# Editing an antibody Fv against a Rhizobium BON domain-containing protein

The binder covered a surface of helices, strands and loops on a BON domain-containing protein from Rhizobium, where exposed hydrophobic side chains lay among charged ones. All structures and binding effects were predicted by computation, and none was measured.

Target: MKFGPDNYNHEERCSQGHSSASTIATIEAALSADPEIDSSAIEIRMLGPVVLLEGFITKAVDRDKAISLAAMIVGWENVHDRMLSRFPTQ

Starting antibody Fv: VH: QVQLVQSGAEVKKPGASVKVSCKASGYTFTFYNIHWVRQAPGQGLEWMGTIILYNGGTNYAQKFQGRVSMTRDTSTSTVYMELSSLRYEDTAVYYCARPQSSASSSGSYSGAIALEYWGQGTLVTVSS VL: QSVLTQPASVSGSPGQSITISCTGTSSDVEAYDFVSWYQQHPGKAPKLMIYEANKRPSGVSSRFSGSKSGNTASLTISGLQAEDEADYYCFSFAGDDAWVFGGGTKLTVL

A model of the two together, with the target as the first chain:
């Protein structure tokens, strides 16, 4: 009795920006729109309603900016920072 | 410090609607989502949905999709949950709840999603 | 449709330790790093006891501890006391954008 993949509750929802793909796209657009952030190595993954920020940042200030932009979209409690720092060693 | 104060008990007839309010204080209202959770007599906790207070976006449990509406008024720091087409089985205590305050630890930010702050509950009785 | 299964009841004697399980159906076991546990006495709102599987909020007794293994989270109460008699719920996400409570466990202290 299944009509699609293993996702039972999700594709019929209203257009309030709650699908994983829609949420990722919205956060990616917000990151790309900020010229002060190097977001090219930031990866976004969803774990249920939680946004996982993964990948790399090259400037310490980009971490806080990326977290804040994601939090404005999903709420602060739903953002989890797993980004690694890739700073110049010299 | 953080407080969530809900509107008083309601008695409604089947087919009516109810709108429960949750007034928040002691923190920056738009920084945290608000969840709604209900509990029918003698039964367990049931998550109904959440509202993102920064932008007003909502996430509803599929069971309530089409019958529930969550809104906010940032000028009064108040969240509303409206449940329509009431049935006898909607008799329950309705809670609003807020996540823990977020914290940064060891140079990493980790959102705190567990529900630490709860309103006192609002009994809604559906009776003819 | 609950994706979190708890035993309906558990019991113990004062001073003993008891464990309440919460088993999910998701193969992505990372989801269970976000489980939280709530205690509820009759007529009261739930109280957060454990978050992120094994962390205690300020003001919660160290007699309460949490753990997880695979798709099962566990709440352990050591040094059981009469006031621990309550209903206990686990809470985690279900699917992309939803949260769910376990069915609840009634703890009786005999």
């Amino acid at each position: 009795m299944k009509f699609g993949p293993d996702n039972y509750n999700h594709e019929e929802r209203c257009s309030q920006g709650h699908s994983s793909a829609s949420t990722i796209a919205t956060i990616e657009a917000a990151l790309s729109a900020d010229p002060e952030i190097d977001s090219s190595a930031i990866e976004i993954r969803m774990l249920g309603p939680v946004v996982l920020l993964e990948g790399f940042i090259t400037k310490a200030v980009d971490r806080d900016k990326a977290i804040s932009l994601a939090a404005m979209i999903v709420g602060w409690e739903n953002v989890h920072d797993r980004m690694l720092s890739r700073f110049p060693t010299q | 410090q953080v407080q969530l104060v809900q509107s008083g008990a309601e008695v409604k007839k089947p087919g009516a609607s109810v709108k429960v309010s949750c007034k928040a204080s002691g923190y920056t209202f738009t920084f945290y989502n608000i969840h709604w959770v209900r509990q029918a007599p003698g039964q367990g906790l049931e998550w109904m949905g959440t509202i993102i207070l920064y932008n007003g976006g909502t996430n509803y449990a599929q069971k309530f999709q089409g019958r529930v509406s969550m809104t906010r008024d940032t000028s009064t720091s108040t969240v509303y949950m409206e449940l329509s087409s009431l049935r006898y089985e909607d008799t329950a205590v309705y809670y609003c709840a807020r996540p823990q305050s977020s914290a940064s630890s060891s140079g990493s930010y980790s959102g705190a999603i567990a529900l630490e702050y709860w309103g006192q509950g609002t009994l809604v009785t559906v009776s003819s | 449709q609950s994706v979190l299964t708890q035993p309906a009841s558990v019991s113990g004697s004062p001073g003993q330790s008891i464990t309440i399980s919460c088993t999910g159906t998701s193969s992505d076991v990372e989801a269970y790093d976000f489980v939280s546990w709530y205690q509820q006495h009759p007529g009261k709102a739930p109280k957060l006891m454990i978050y992120e599987a094994n962390k205690r909020p300020s003001g919660v007794s160290s007699r309460f501890s949490g753990s997880k293994s695979g798709n099962t989270a566990s709440l352990t109460i050591s040094g059981l006391q009469a006031e621990d008699e309550a209903d206990y719920y686990c809470f985690s996400f279900a699917g992309d954008d939803a949260w769910v409570f376990g069915g609840g466990t009634k703890l009786t202290v005999l």

Numbering is sequential along each chain rather than by an antibody scheme. Binder residues are marked heavy or light. The starting design served as the first running best, and edits were carried forward only where stated.

## 1. Light F93R/D96T/W99L

Swapping in light F93R/D96T/W99L gave a weaker predicted binder. In CDR-L3, light F93 had packed on target L47, G48 and P49, light W99 had rested on P49, and light D96 had made only marginal contact. The variant had no reliable pose. Removing both rings and bringing a charge to this nonpolar patch may have been responsible, but the edits were not separated.

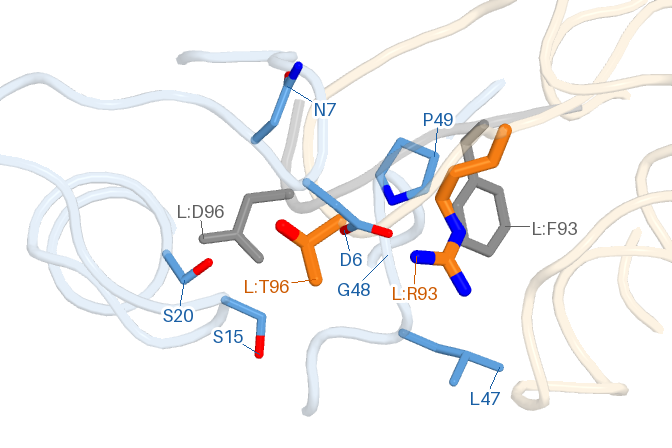
Light F93R/D96T near target S20, L47, G48 and P49, with old side chains gray, new ones orange and target residues blue. These views use one predicted model apiece and draw its polar contacts as dashes; the text counts only contacts that most of the models share.

## 2. Heavy N33W

The predicted outcome for heavy N33W, compared with the running best, was a loss. The CDR-H1 asparagine had hydrogen-bonded to target E77 and the backbone of V74. The variant could not be placed with confidence, probably because a bulky indole could not reproduce the bonds of a compact amide.

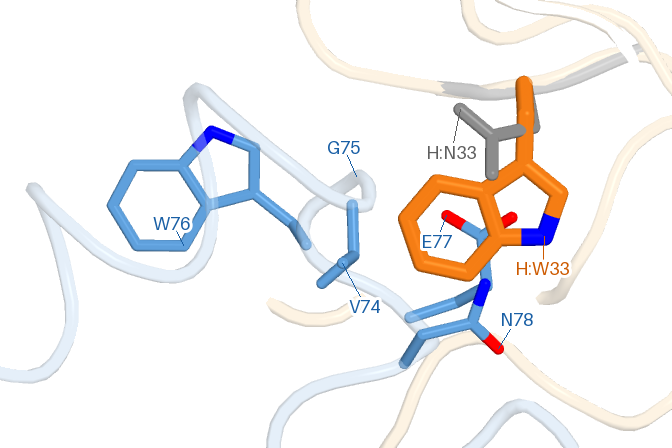
Heavy N33W laid onto the earlier pose, beside target V74, W76 and E77.

## 3. Heavy Y54W and light G95T

Heavy Y54W with light G95T was predicted to leave binding about unchanged. The CDR-H2 tryptophan lay on target M72 as the tyrosine had, so the larger ring found no new partner. Light T95 gave up the glycine's faint contact with target G48 and P49, and heavy I113 left target E77.

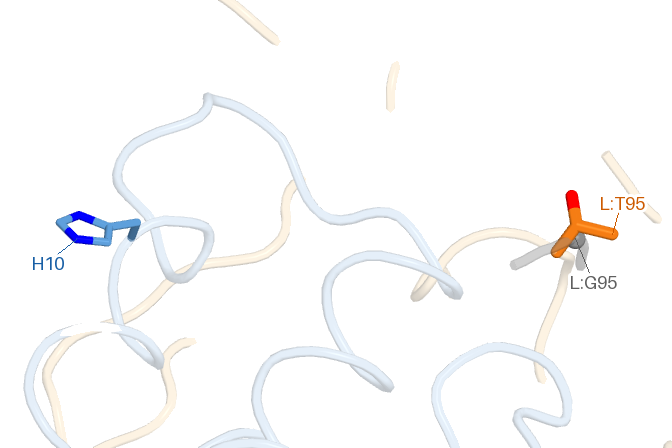
Light G95T, with target H10.

## 4. Heavy Y109G

In the heavy Y109G variant, modelled binding was about as strong as in the running best. The CDR-H3 tyrosine had packed on target I67, W76 and V79 and hydrogen-bonded to the W76 and D81 backbones. Glycine made only a backbone bond to target H80, which heavy S110 released. The pose shifted and heavy S102 reached target W76, so rearrangement may have offset the missing ring.

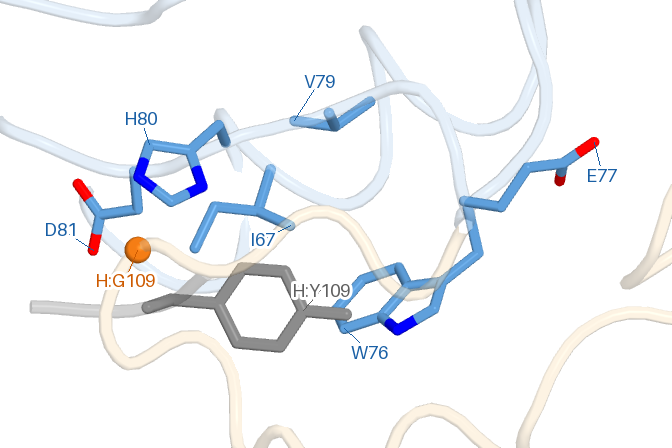
Heavy Y109G, with target I67, W76, V79, H80 and D81.

## 5. Heavy A112P and light E30G

Introducing heavy A112P and light E30G weakened predicted binding. Light E30, in CDR-L1, had formed salt bridges with target R45 and R82 and packed on L47, whereas heavy A112 had only grazed target E77. No dependable pose emerged. Either the lost charge or a proline constraining CDR-H3 could have been the cause.

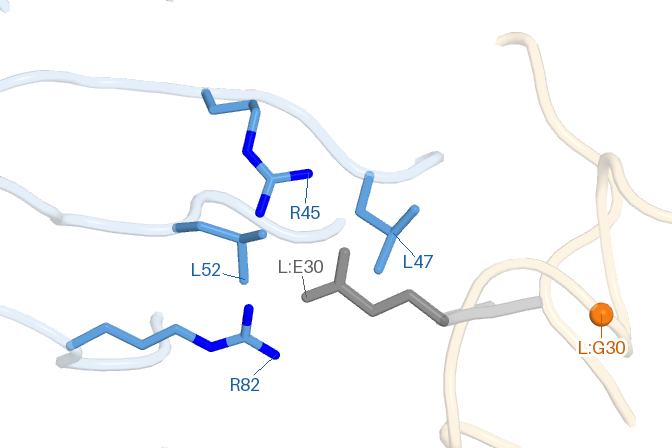
Light E30G laid onto the earlier pose, near target R45, L47 and R82.

## 6. Heavy F31Q

For heavy F31Q, the computed result was a gain, and the design became the running best. Glutamine packed against target W76 just as phenylalanine had, although the pose shifted. This CDR-H1 position apparently did not need a ring, but the contacts did not explain the improvement.

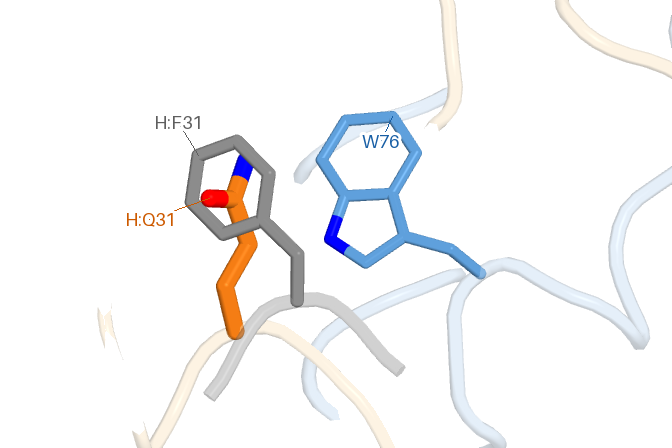
Heavy F31Q beside target W76.

## 7. Light D97E

Light D97E was predicted to do essentially nothing to binding. The aspartate had brushed target H18 and P49. In a shifted pose, the longer glutamate skimmed target S19, S20, G48 and P49 without forming a firm interaction.

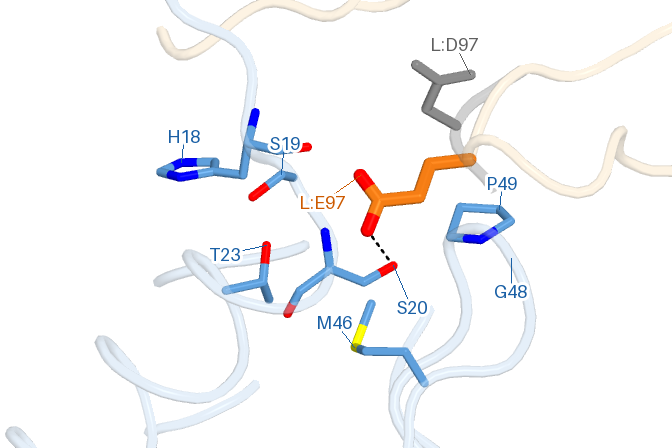
Light D97E near target H18, S19, S20, G48 and P49.

## 8. Heavy A112T and light F93V/D97E

With heavy A112T and light F93V/D97E, predicted binding was stronger than in the running best, and all three edits were kept. Light E97 now hydrogen-bonded to target T23 and packed on M46 and P49. Light V93 retained only P49 from the phenylalanine's broad contact with target L47 through V50, and heavy T112 remained peripheral. The pose moved, and heavy N55 bonded to the backbone of target M72.

Because light D97E alone had been neutral, the gain seemed to require at least one companion edit. The smaller valine may have let the glutamate settle.

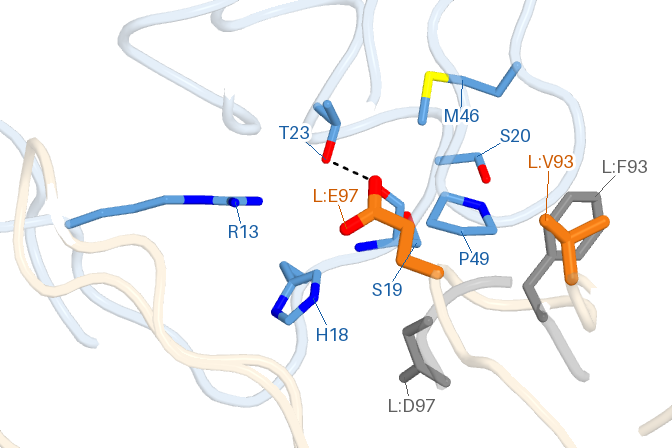
Light F93V/D97E, with target T23, M46 and P49.

## 9. Light W99Y

Swapping in light W99Y produced a far stronger predicted binder, which became the running best. Tryptophan had packed on target P49 and N78. Tyrosine preserved the P49 contact and hydrogen-bonded to N78, while heavy I52 gained packing on target I73. A ring tipped with a hydroxyl probably suited this boundary between a proline and a polar amide.

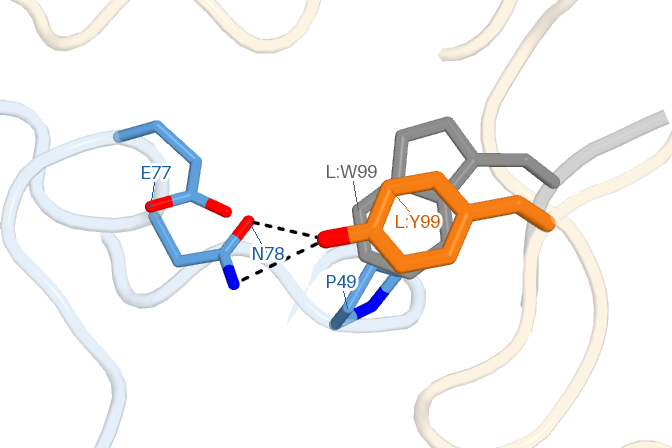
Light W99Y, with target P49, E77 and N78.

## 10. Heavy Y54L and light F34Q

The modelled outcome for heavy Y54L with light F34Q was a gain, and both were carried forward. Heavy L54 packed on target M72, as tyrosine and tryptophan had, suggesting that an aliphatic group sufficed against methionine. Light Q34 made only slight contact with target L47 and H80, where phenylalanine had packed on both and on V50. Light V93 gained packing on L47. Neither edit could be credited alone.

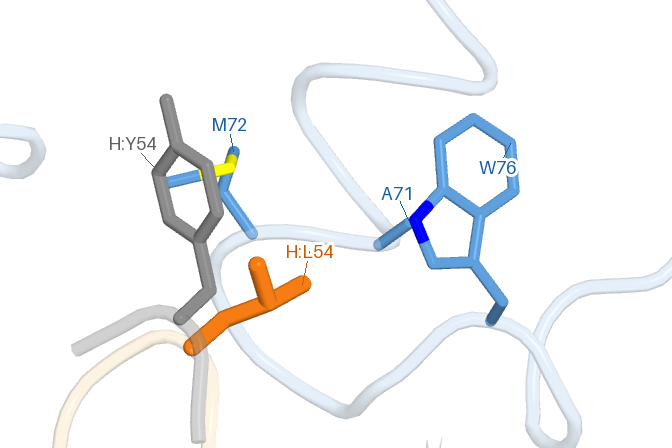
Heavy Y54L near target A71, M72 and W76.

## 11. Heavy S108V/T112Q and light A31K

Heavy S108V/T112Q with light A31K was predicted to reduce binding sharply. Heavy V108 largely lost the serine's packing on target D81, while the other two positions stayed marginal. Light E30 came off target L47, and heavy T58 gained a bond to the target S15 backbone. Valine beside a carboxylate, or lysine near the target's arginines, may have been unfavorable, but these modest contact changes did not explain so large a loss.

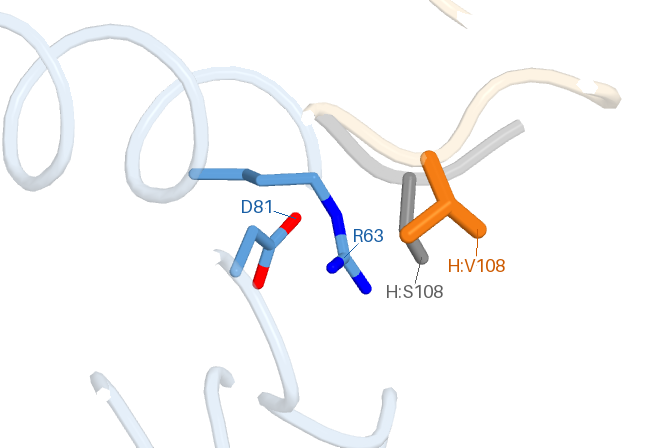
Heavy S108V, with target R63 and D81.

## 12. Heavy G57E and light D28E/E97T

In the variant carrying heavy G57E and light D28E/E97T, computed binding was weaker than in the running best. Light E28 kept its packing on target L47 and added a salt bridge to R45, while heavy position 57 stayed clear of the target. Light T97 retained target P49 and bonded to the H18 backbone, but lost T23 and M46. That shorter reach may have outweighed the new salt bridge.

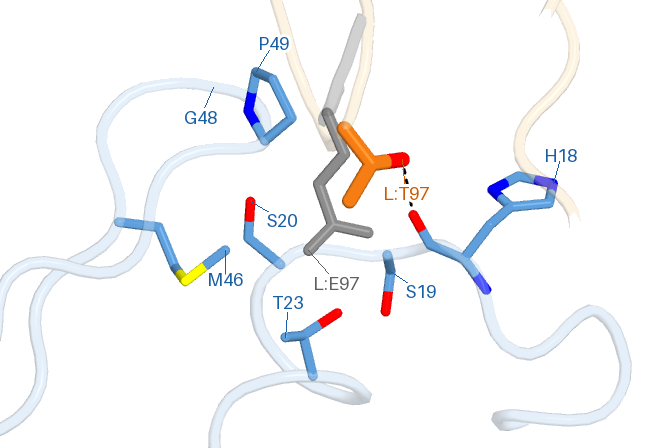
Light E97T, with target H18, T23, M46 and P49.

## 13. Heavy Y109E and light D28S

Introducing heavy Y109E and light D28S gave a much weaker predicted binder. Heavy E109 lost the tyrosine's packing and hydrogen bonds, only grazing target D81, which may have repelled it. Light S28 left target L47. As the pose shifted, light E30 lost target R45 and L47, and heavy G111 lost its bond to target H80. New contacts, including heavy S102 on target W76 as in design 4, did not compensate.

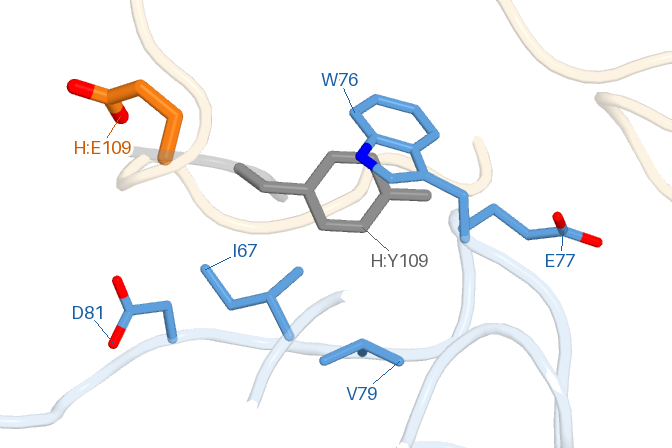
Heavy Y109E, with target I67, W76, V79 and D81.

## 14. Heavy G56R/Y109L

The predicted result for heavy G56R/Y109L was a large loss. Heavy L109 made none of the tyrosine's contacts and only skimmed target H80, whose bond to heavy S110 disappeared. Heavy position 56 had no stable target contact before or after. Since glycine had been tolerated at heavy 109, the missing ring was an incomplete explanation; leucine's shape or the loss of a CDR-H2 glycine may have contributed.

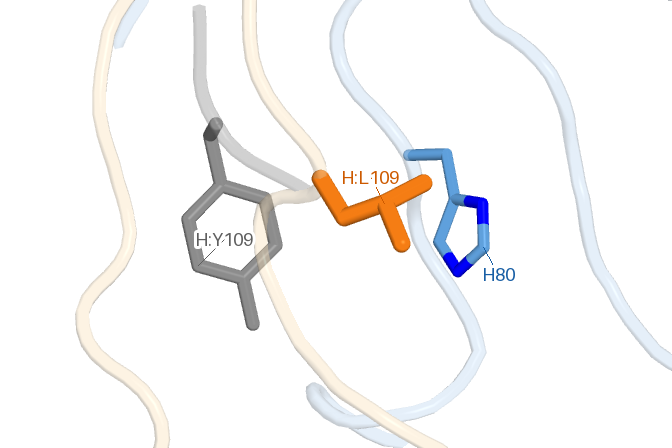
Heavy Y109L near target H80, with the old binder laid onto the new pose.

## 15. Light E30G/E97D

Light E30G/E97D was predicted to reduce binding substantially. Light G30 forfeited the salt bridges to target R45 and R82, and the shorter light D97 lost target T23 and M46, only brushing G48 and P49. Light positions 28, 30 and 93 all lost packing on target L47, although light Y32 gained it and heavy H35 bonded to target E77. Losing both glutamate anchors together probably explained the drop.

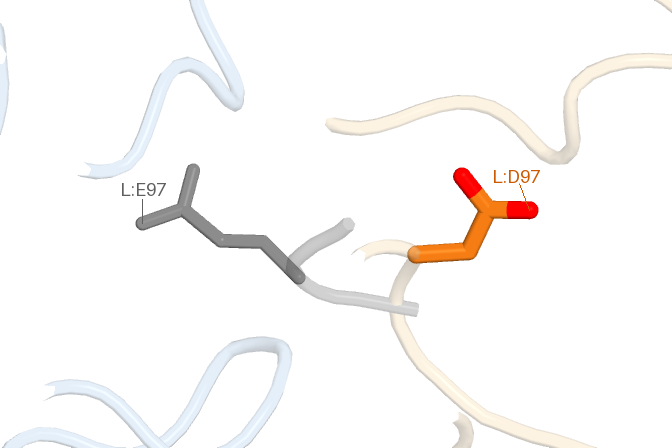
Light E97D, with the old binder laid onto the new pose and no target residue close enough to draw.

## 16. Heavy S108Y/Y109V/G111Y

In the heavy S108Y/Y109V/G111Y variant, expected binding roughly matched the running best. Heavy Y108 and V109 made no lasting target contact, heavy S110 left target H80, and the glycine's backbone bonds to target V79 and H80 vanished. Heavy Y111 instead packed on target W76 and E77, so a ring at a new position may have made up the difference.

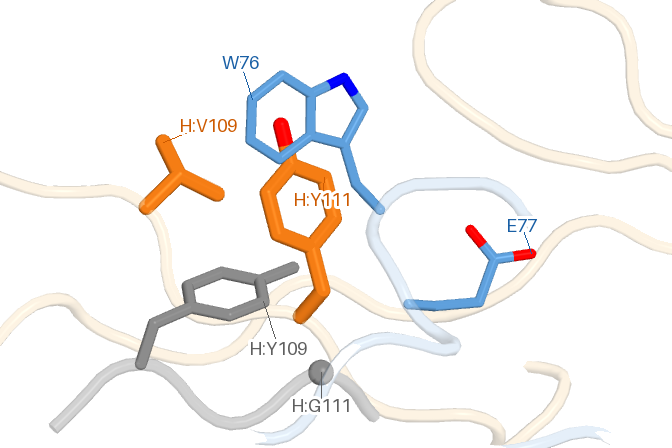
Heavy Y109V/G111Y near target W76 and E77, with the old binder laid onto the new pose.

## 17. Heavy G57A/P99L

Swapping in heavy G57A/P99L left a far weaker predicted binder. Heavy P99 had packed on target E77 from the base of CDR-H3, while heavy G57 had made no regular contact. The variant's pose was too uncertain to interpret. Both glycine and proline shape loops, so either edit may have disturbed the binding surface.

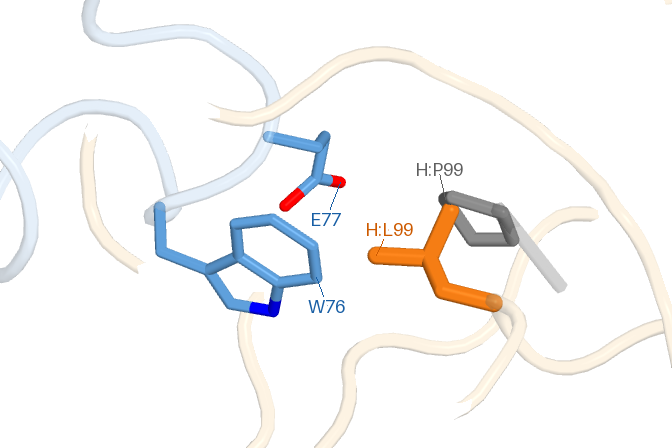
Heavy P99L, with target W76 and E77.

## The best design and the target's preferences

Design 10 was the best overall, with a confidently modelled interface and far stronger predicted binding than the start. It carried heavy F31Q/Y54L/A112T and light F34Q/F93V/D97E/W99Y.

Final sequence: VH: QVQLVQSGAEVKKPGASVKVSCKASGYTFTQYNIHWVRQAPGQGLEWMGTIILLNGGTNYAQKFQGRVSMTRDTSTSTVYMELSSLRYEDTAVYYCARPQSSASSSGSYSGTIALEYWGQGTLVTVSS VL: QSVLTQPASVSGSPGQSITISCTGTSSDVEAYDQVSWYQQHPGKAPKLMIYEANKRPSGVSSRFSGSKSGNTASLTISGLQAEDEADYYCFSVAGDEAYVFGGGTKLTVL

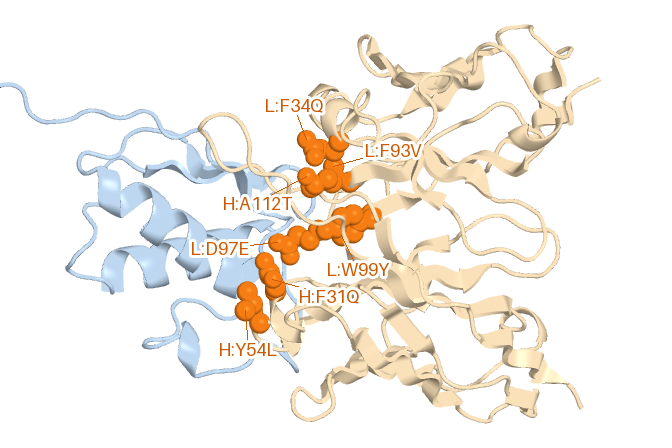
The final complex, with the target pale blue, the binder pale orange and side chains that differ from the start as orange spheres.

On the light chain, the predictions favored tyrosine at 99, packing on target P49 and bonding to N78, which was the largest single-edit gain. They also favored glutamate at light 30 against target R45 and R82, and glutamate at light 97 reaching target T23 and M46, in company with a compact valine at light 93 on target L47 and P49.

On the heavy chain, they favored asparagine at 33 for target V74 and E77, glutamine over phenylalanine at 31, and a hydrophobic side chain at 54 on target M72. Heavy 108 to 111 held the target's V79 to D81 strand, largely through hydrogen bonds. Heavy Y109 covered target I67, W76 and V79, but was replaceable in some settings.

The predictions argued against tryptophan at heavy 33. With less certainty, because these edits came in combinations, they also disfavored removing or shortening the two light-chain glutamates, placing arginine at light 93, putting glutamate or leucine at heavy 109, and replacing heavy G56, G57 or P99.